Researcher: The target is an IDEAL domain-containing protein from Pontibacillus, possibly a single domain of it: MESTFLVTKSFKHKVDCFCSSKHHTNTIPFQRGDRIELTEDIKNVEPLGWYVRIVVNESYQVYVHIDDLEQFHDQNLICSEMDLELEYNYYSYKVNASLDHKDQERFMYYVQKLEDVNYVLTKTLAKTSS

The starting design is a 90-residue minibinder: MSRFARASDFENEELPEAFIEFAEEFLEEAIREVRRSGRADEERVFRLLLEIVQRFRREGGVESVDKVYAVKKGAERLFFLSQLFALRAR

Where does it sit?

Modeller: Every structure and binding effect here is a computational prediction, not a measurement. The binder's first and third helices lie against a mostly helical site. The target offers Met82, Leu86, Tyr90 and Tyr93 for packing beside the acidic Asp83 and Glu87, plus a second patch including Phe5, Trp50, Ile66 and Leu69.

Researcher: With arginine in place of binder Phe4, which binds more tightly, the variant or the starting baseline?

Modeller: The baseline, by prediction. Phe4 packs against target Met82, while the variant has no reliable pose, so its contacts cannot explain the loss.

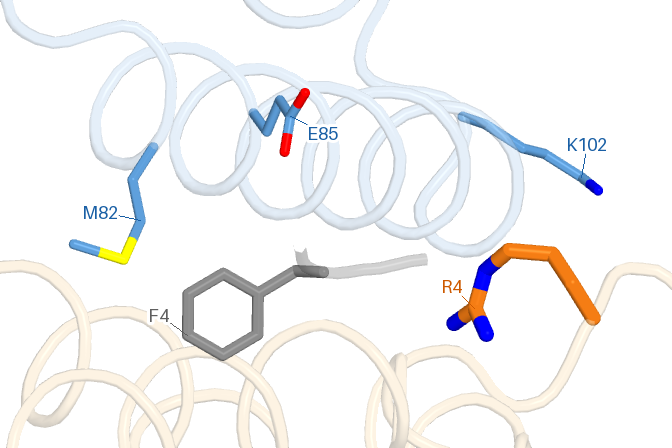
Arginine in place of Phe4, overlaid on the earlier pose near target Met82 and Glu85, with the old side chain gray, the new orange and target residues blue. These views use one predicted model apiece and draw its polar contacts as dashes; only those that persist from model to model count as bonds in the text.

Researcher: Is serine in place of Glu76 better, worse or the same?

Modeller: Far better, as predicted, and it becomes the baseline. Glu76 hydrogen-bonds to target His73 but crowds target Asp83, another negative charge. Small, neutral serine hydrogen-bonds to Asp83 instead, probably turning repulsion into attraction.

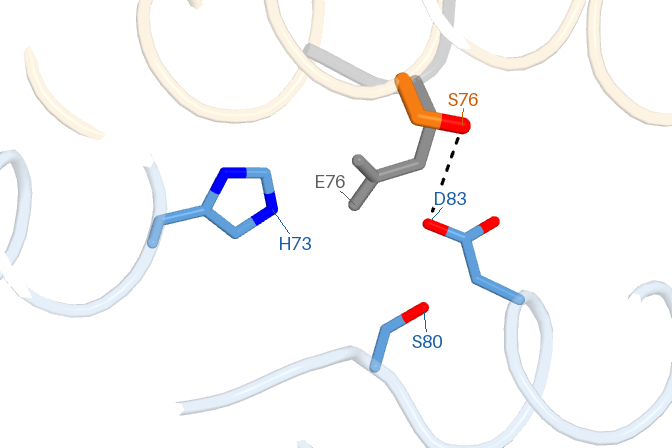
Serine in place of Glu76, with target His73, Ser80 and Asp83.

Researcher: Could tyrosine in place of Phe4, isoleucine in place of Val65 and phenylalanine in place of Leu84 cost some grip?

Modeller: Yes, the predicted grip loosens. All three keep their partners, but binder Glu33 loses target Met1, and binder Tyr69 loses its hydrogen bond to target Glu87. No single mutation can be blamed.

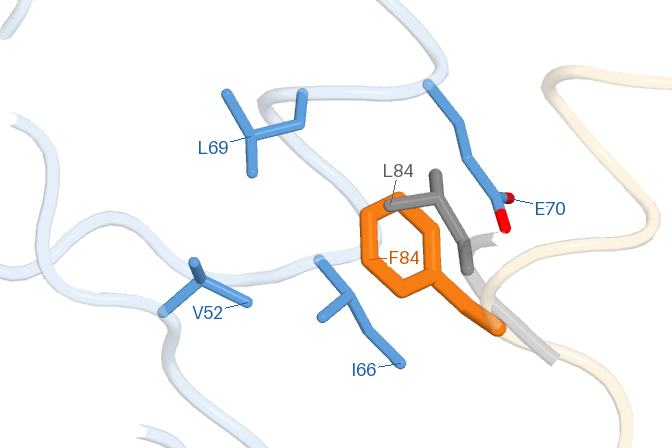
Phenylalanine in place of Leu84, with target Val52, Ile66, Leu69 and Glu70.

Researcher: Would valine in place of Ala5 change binding?

Modeller: Yes, it is modelled as far weaker. Neither residue steadily touches the target, yet binder Phe19 loses target Asn89 and Glu33 loses target Met1. Branched valine suits helices less than alanine, so the effect may be indirect.

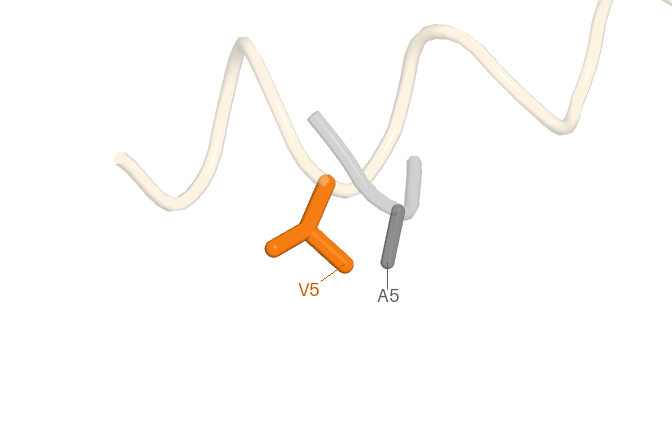
Valine in place of Ala5, with the old binder overlaid on the new pose and no target residue close enough to draw.

Researcher: Which binds more tightly, the baseline or a variant with phenylalanine in place of Tyr69?

Modeller: The baseline, by a large predicted margin. The ring still packs on target Glu87 and Tyr90, but without its hydroxyl it cannot hydrogen-bond to Glu87. The pose also shifts and first-helix contacts drop away, so that bond may not be the whole explanation.

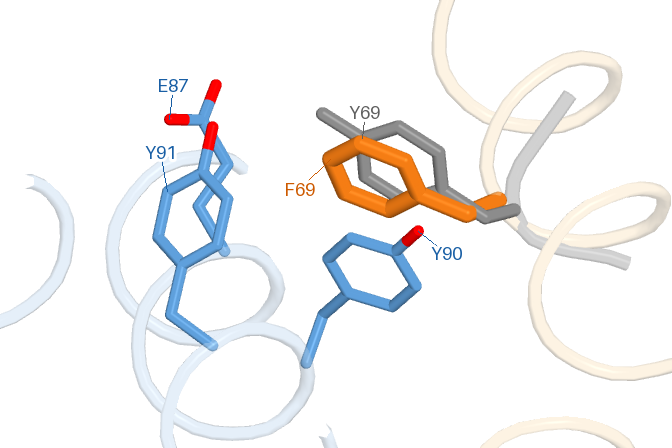
Phenylalanine in place of Tyr69, with target Glu87, Tyr90 and Tyr91.

Researcher: Is tyrosine in place of Phe4, on its own, better, worse or the same?

Modeller: About the same in the prediction, so the baseline stays. Phe4 now only grazes target Glu85, and tyrosine packs on target Met82 without evident benefit.

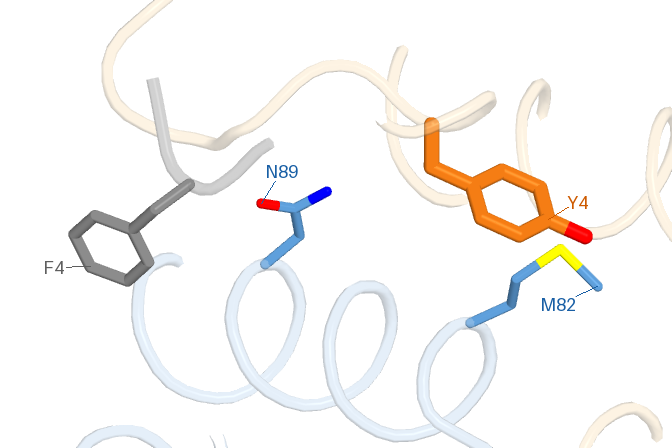
Tyrosine in place of Phe4, with the old binder overlaid on the new pose, near target Met82 and Asn89.

Researcher: Could isoleucine in place of Lys73 and tyrosine in place of Phe80 loosen the grip?

Modeller: Yes, greatly, according to the model. Lys73 only brushes target Glu87, whereas Phe80 nestles against target Phe5, Leu69 and His73. A hydroxyl might suit that spot poorly, but the variant's pose is too uncertain to tell.

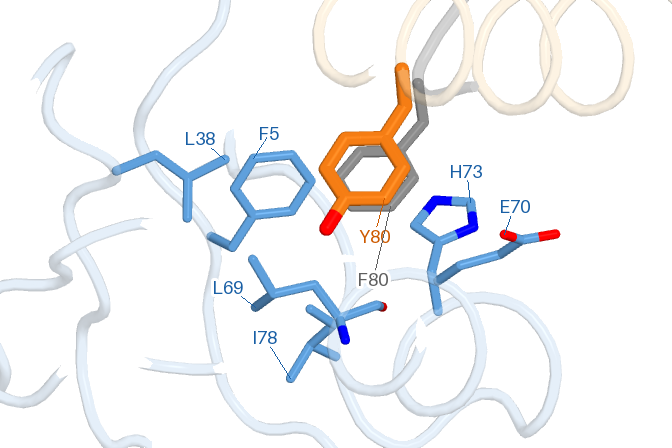
Tyrosine in place of Phe80, with target Phe5, Leu69 and His73.

Researcher: Would aspartate in place of Glu33 and threonine in place of Gln83 alter binding?

Modeller: Yes, predicted binding is much weaker. Asp33 keeps the hydrogen bond to target Met1's backbone but loses the packing. Thr83 keeps Met1 but loses target Glu2, backbone hydrogen bond included. Both shorter side chains seem to lack reach.

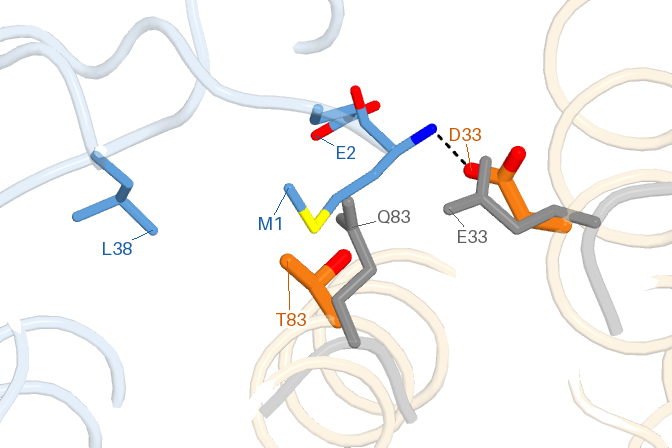
Threonine in place of Gln83 and aspartate in place of Glu33, with target Met1, Glu2 and Leu38.

Researcher: With leucine in place of Phe22 and glutamate in place of Val62, which design binds more tightly?

Modeller: The variant is predicted to, and both mutations join the baseline. Leu22 keeps target Leu86 and adds Asn89. Val62 hardly meets target Tyr93, while the longer, polar glutamate hydrogen-bonds to target His101. Either could contribute.

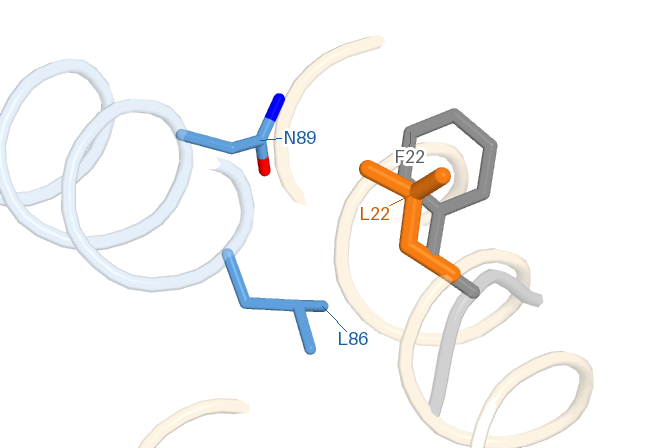
Leucine in place of Phe22, with target Leu86 and Asn89.

Researcher: Are proline in place of Glu25, methionine in place of Tyr69 and glutamine in place of Arg77 better, worse or the same together?

Modeller: Far worse, by computation. Met69 keeps the packing but loses the hydrogen bond to target Glu87. Gln77 trades a salt bridge with target Asp74 for a hydrogen bond to His73. Position 25 has no steady target contact, though proline may distort its helix.

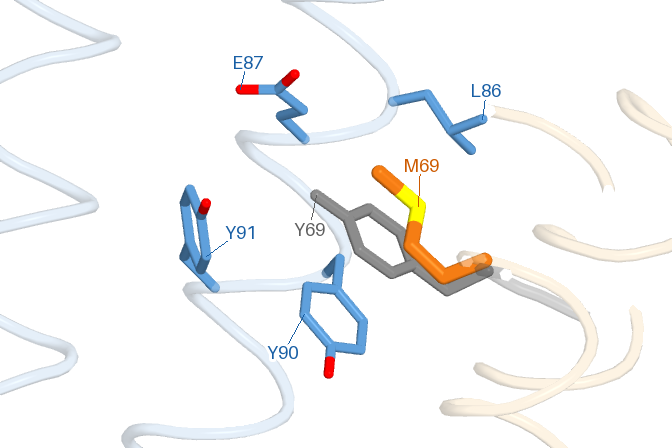
Methionine in place of Tyr69, with target Leu86, Glu87 and Tyr90.

Researcher: Could leucine in place of Phe4, tyrosine in place of Phe80 and threonine in place of Gln83 cost grip?

Modeller: Yes, the modelled grip loosens sharply. Leu4 loses target Glu85, and Thr83 again loses target Glu2. Tyr80 keeps its packing and adds a hydrogen bond to target Leu69's backbone, so an extra bond does not guarantee a better design.

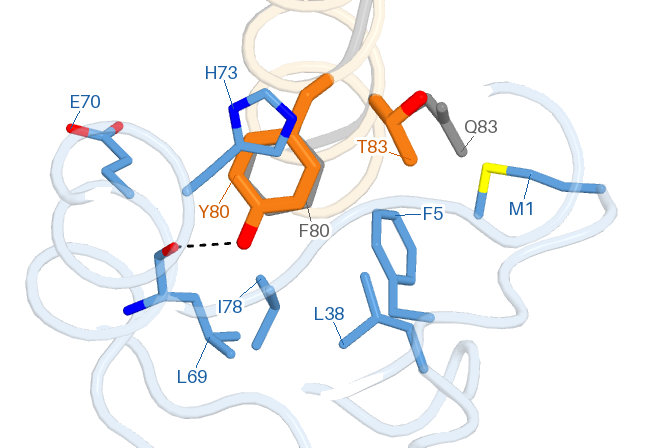
Tyrosine in place of Phe80 and threonine in place of Gln83, with target Met1, Phe5, Leu69 and His73.

Researcher: Would arginine in place of Phe4 make a difference on this baseline?

Modeller: Essentially none is predicted, and it is not kept. Packing on target Glu85 fades to a glancing touch. The contacts do not explain why arginine is tolerated here but not in the starting design.

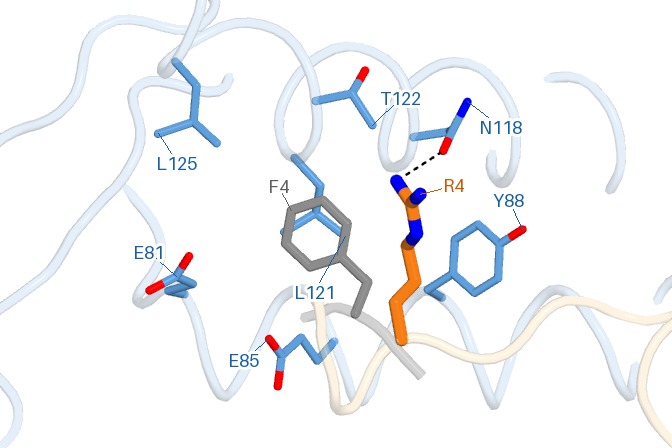
Arginine in place of Phe4, with target Glu81, Glu85 and Tyr88.

Researcher: Compare the baseline with lysine in place of Leu22, glutamine in place of Leu84 and arginine in place of Leu87. Which binds more tightly?

Modeller: The prediction favors the baseline. The pose shifts, Lys22 loses target Asn89 and Gln84 loses target Leu69. Arg87 exchanges packing on target Met1, Glu40 and Val52 for a hydrogen bond to Thr39's backbone. These polar residues probably cover greasy surfaces less well.

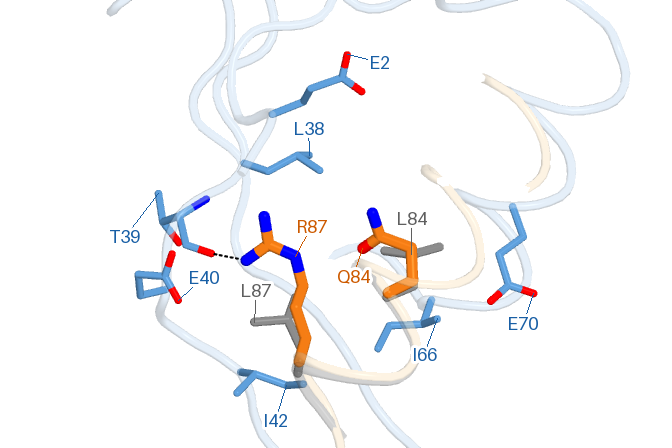
Arginine in place of Leu87 and glutamine in place of Leu84, with target Thr39, Glu40 and Glu70.

Researcher: Is valine in place of Glu62, with leucine in place of Tyr69, better, worse or the same?

Modeller: Much worse, the model indicates. Val62 gives up the hydrogen bond to target His101. Leu69 keeps target Tyr90 but loses Glu87 entirely, and the pose moves.

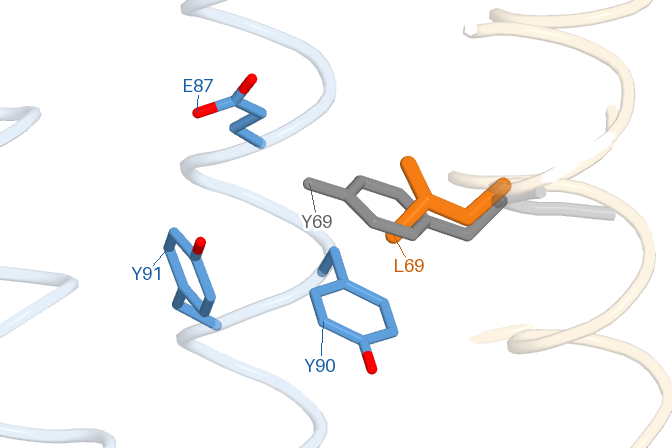
Leucine in place of Tyr69, with target Glu87, Tyr90 and Tyr91.

Researcher: Could tyrosine in place of Pro16, valine in place of Asp66 and histidine in place of Ser76 weaken the hold?

Modeller: Yes, the expected loss is large, and no dependable pose emerges. Pro16 packs on target Tyr93, Asp66 bonds to target Tyr90 and Lys94, and Ser76 to target Asp83. Valine cannot make those polar bonds, and the two rings may be too bulky.

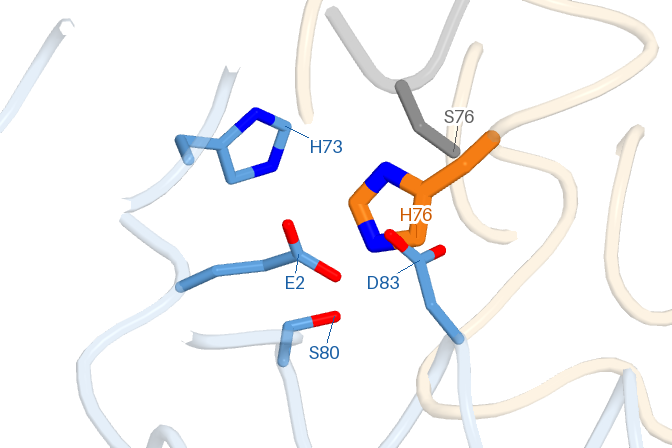
Histidine in place of Ser76, overlaid on the earlier pose near target His73, Ser80 and Asp83.

Researcher: Would methionine in place of Phe19 and proline in place of Gln83 change binding?

Modeller: Yes, it is computed to be far weaker. Met19 retains target Leu86, Asn89 and Tyr90, but Pro83 loses target Glu2 and may kink its helix. The pose shifts, and binder Glu33 leaves target Met1.

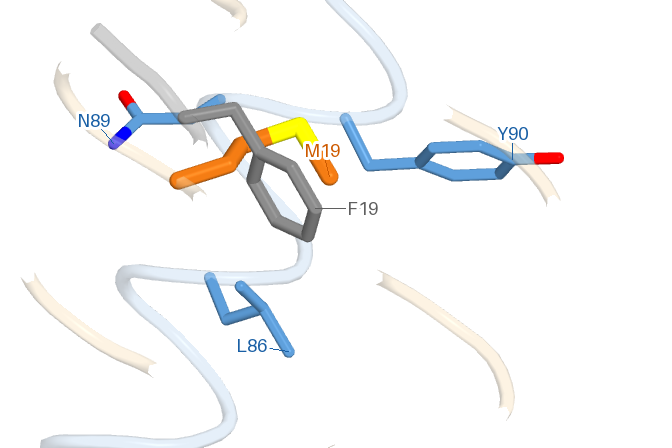
Methionine in place of Phe19, with target Leu86, Asn89 and Tyr90.

Researcher: With tyrosine in place of Phe10, alanine in place of Pro16 and phenylalanine in place of Tyr69, which design binds more tightly?

Modeller: The variant, by prediction, and it becomes the baseline. Tyr10 loses a faint touch on target Asn89, Ala16 keeps target Tyr93, and Phe69 packs on target Glu87 and Tyr90. Binder Asn12 gains a hydrogen bond to target Asp100, although binder Asp9 also nears that negative charge. Alanine may steady the helix, but no mutation is isolated. Phe69 fares badly alone in an earlier round, so context seems to matter.

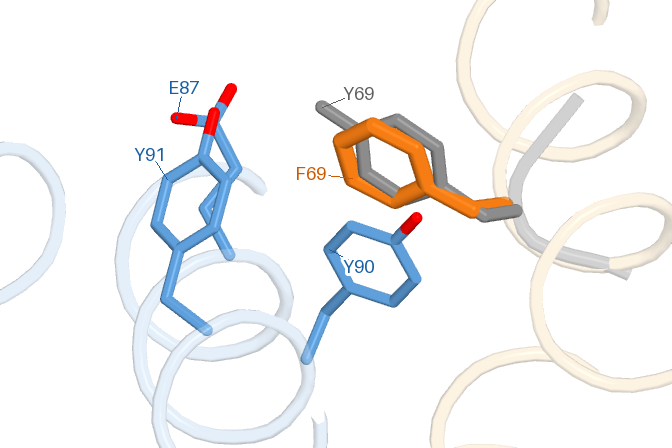
Phenylalanine in place of Tyr69, with target Glu87, Tyr90 and Tyr91.

Researcher: Is histidine in place of Asp9, with leucine in place of Arg88, better, worse or the same?

Modeller: Predicted to be about the same, so neither is kept. His9 removes the like-charge encounter with target Asp100 but makes no steady contact. Leu88 packs on target Trp50 and Ile66 as arginine does, suggesting that the charge matters little there.

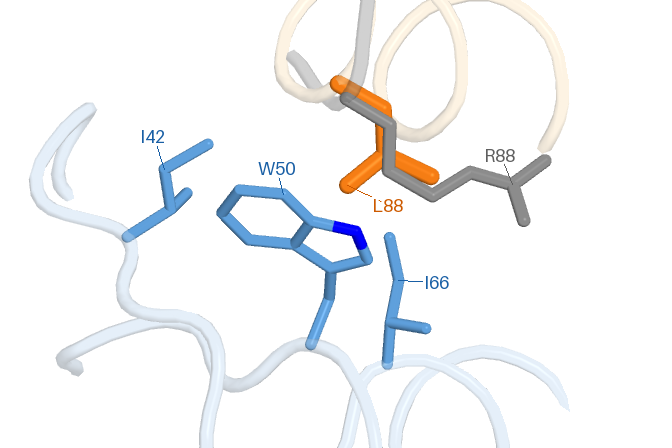
Leucine in place of Arg88, with target Ile42, Trp50 and Ile66.

Researcher: Which design is best overall?

Modeller: The one carrying Tyr10, Ala16, Leu22, Glu62, Phe69 and Ser76, predicted to bind far better than the start, with a confidently modelled interface: MSRFARASDYENEELAEAFIELAEEFLEEAIREVRRSGRADEERVFRLLLEIVQRFRREGGEESVDKVFAVKKGASRLFFLSQLFALRAR

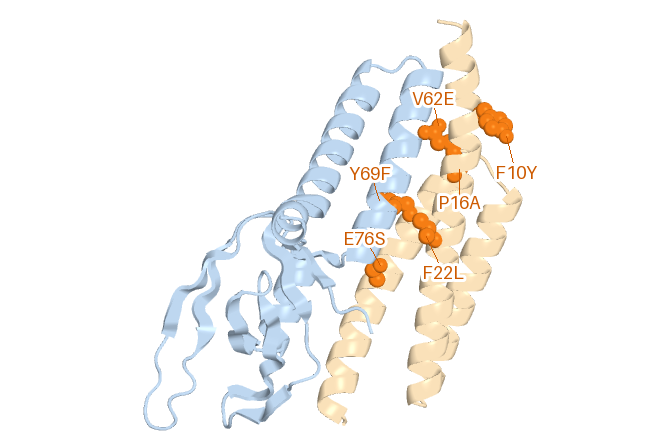
The final complex, with the target pale blue, the binder pale orange and side chains that differ from the start as orange spheres.

Researcher: What does this target want from a binder?

Modeller: The predictions favor two hydrophobic patches. Binder Leu15, Ala16, Phe19, Leu22, Val65 and an aromatic ring at 69 cover target Leu86, Tyr90 and Tyr93. Binder Phe80, Leu84 and Leu87 cover target Phe5, Ile66, Leu69 and Val52.

Around these, the clearest preference is small, neutral serine at binder position 76, facing target Asp83. The favored design also pairs binder Lys72 and Arg77 with target Asp83 and Asp74, and binder Glu62 and Asp66 with target Lys94. Long polar side chains at 33 and 83 reach the target's first residues.

The predictions argue against an acid at 76 and valine at 5. With less certainty, because the mutations come in groups, they also disfavor new helical prolines, shorter side chains at 33 and 83, tyrosine at 80 and polar replacements for the packing leucines.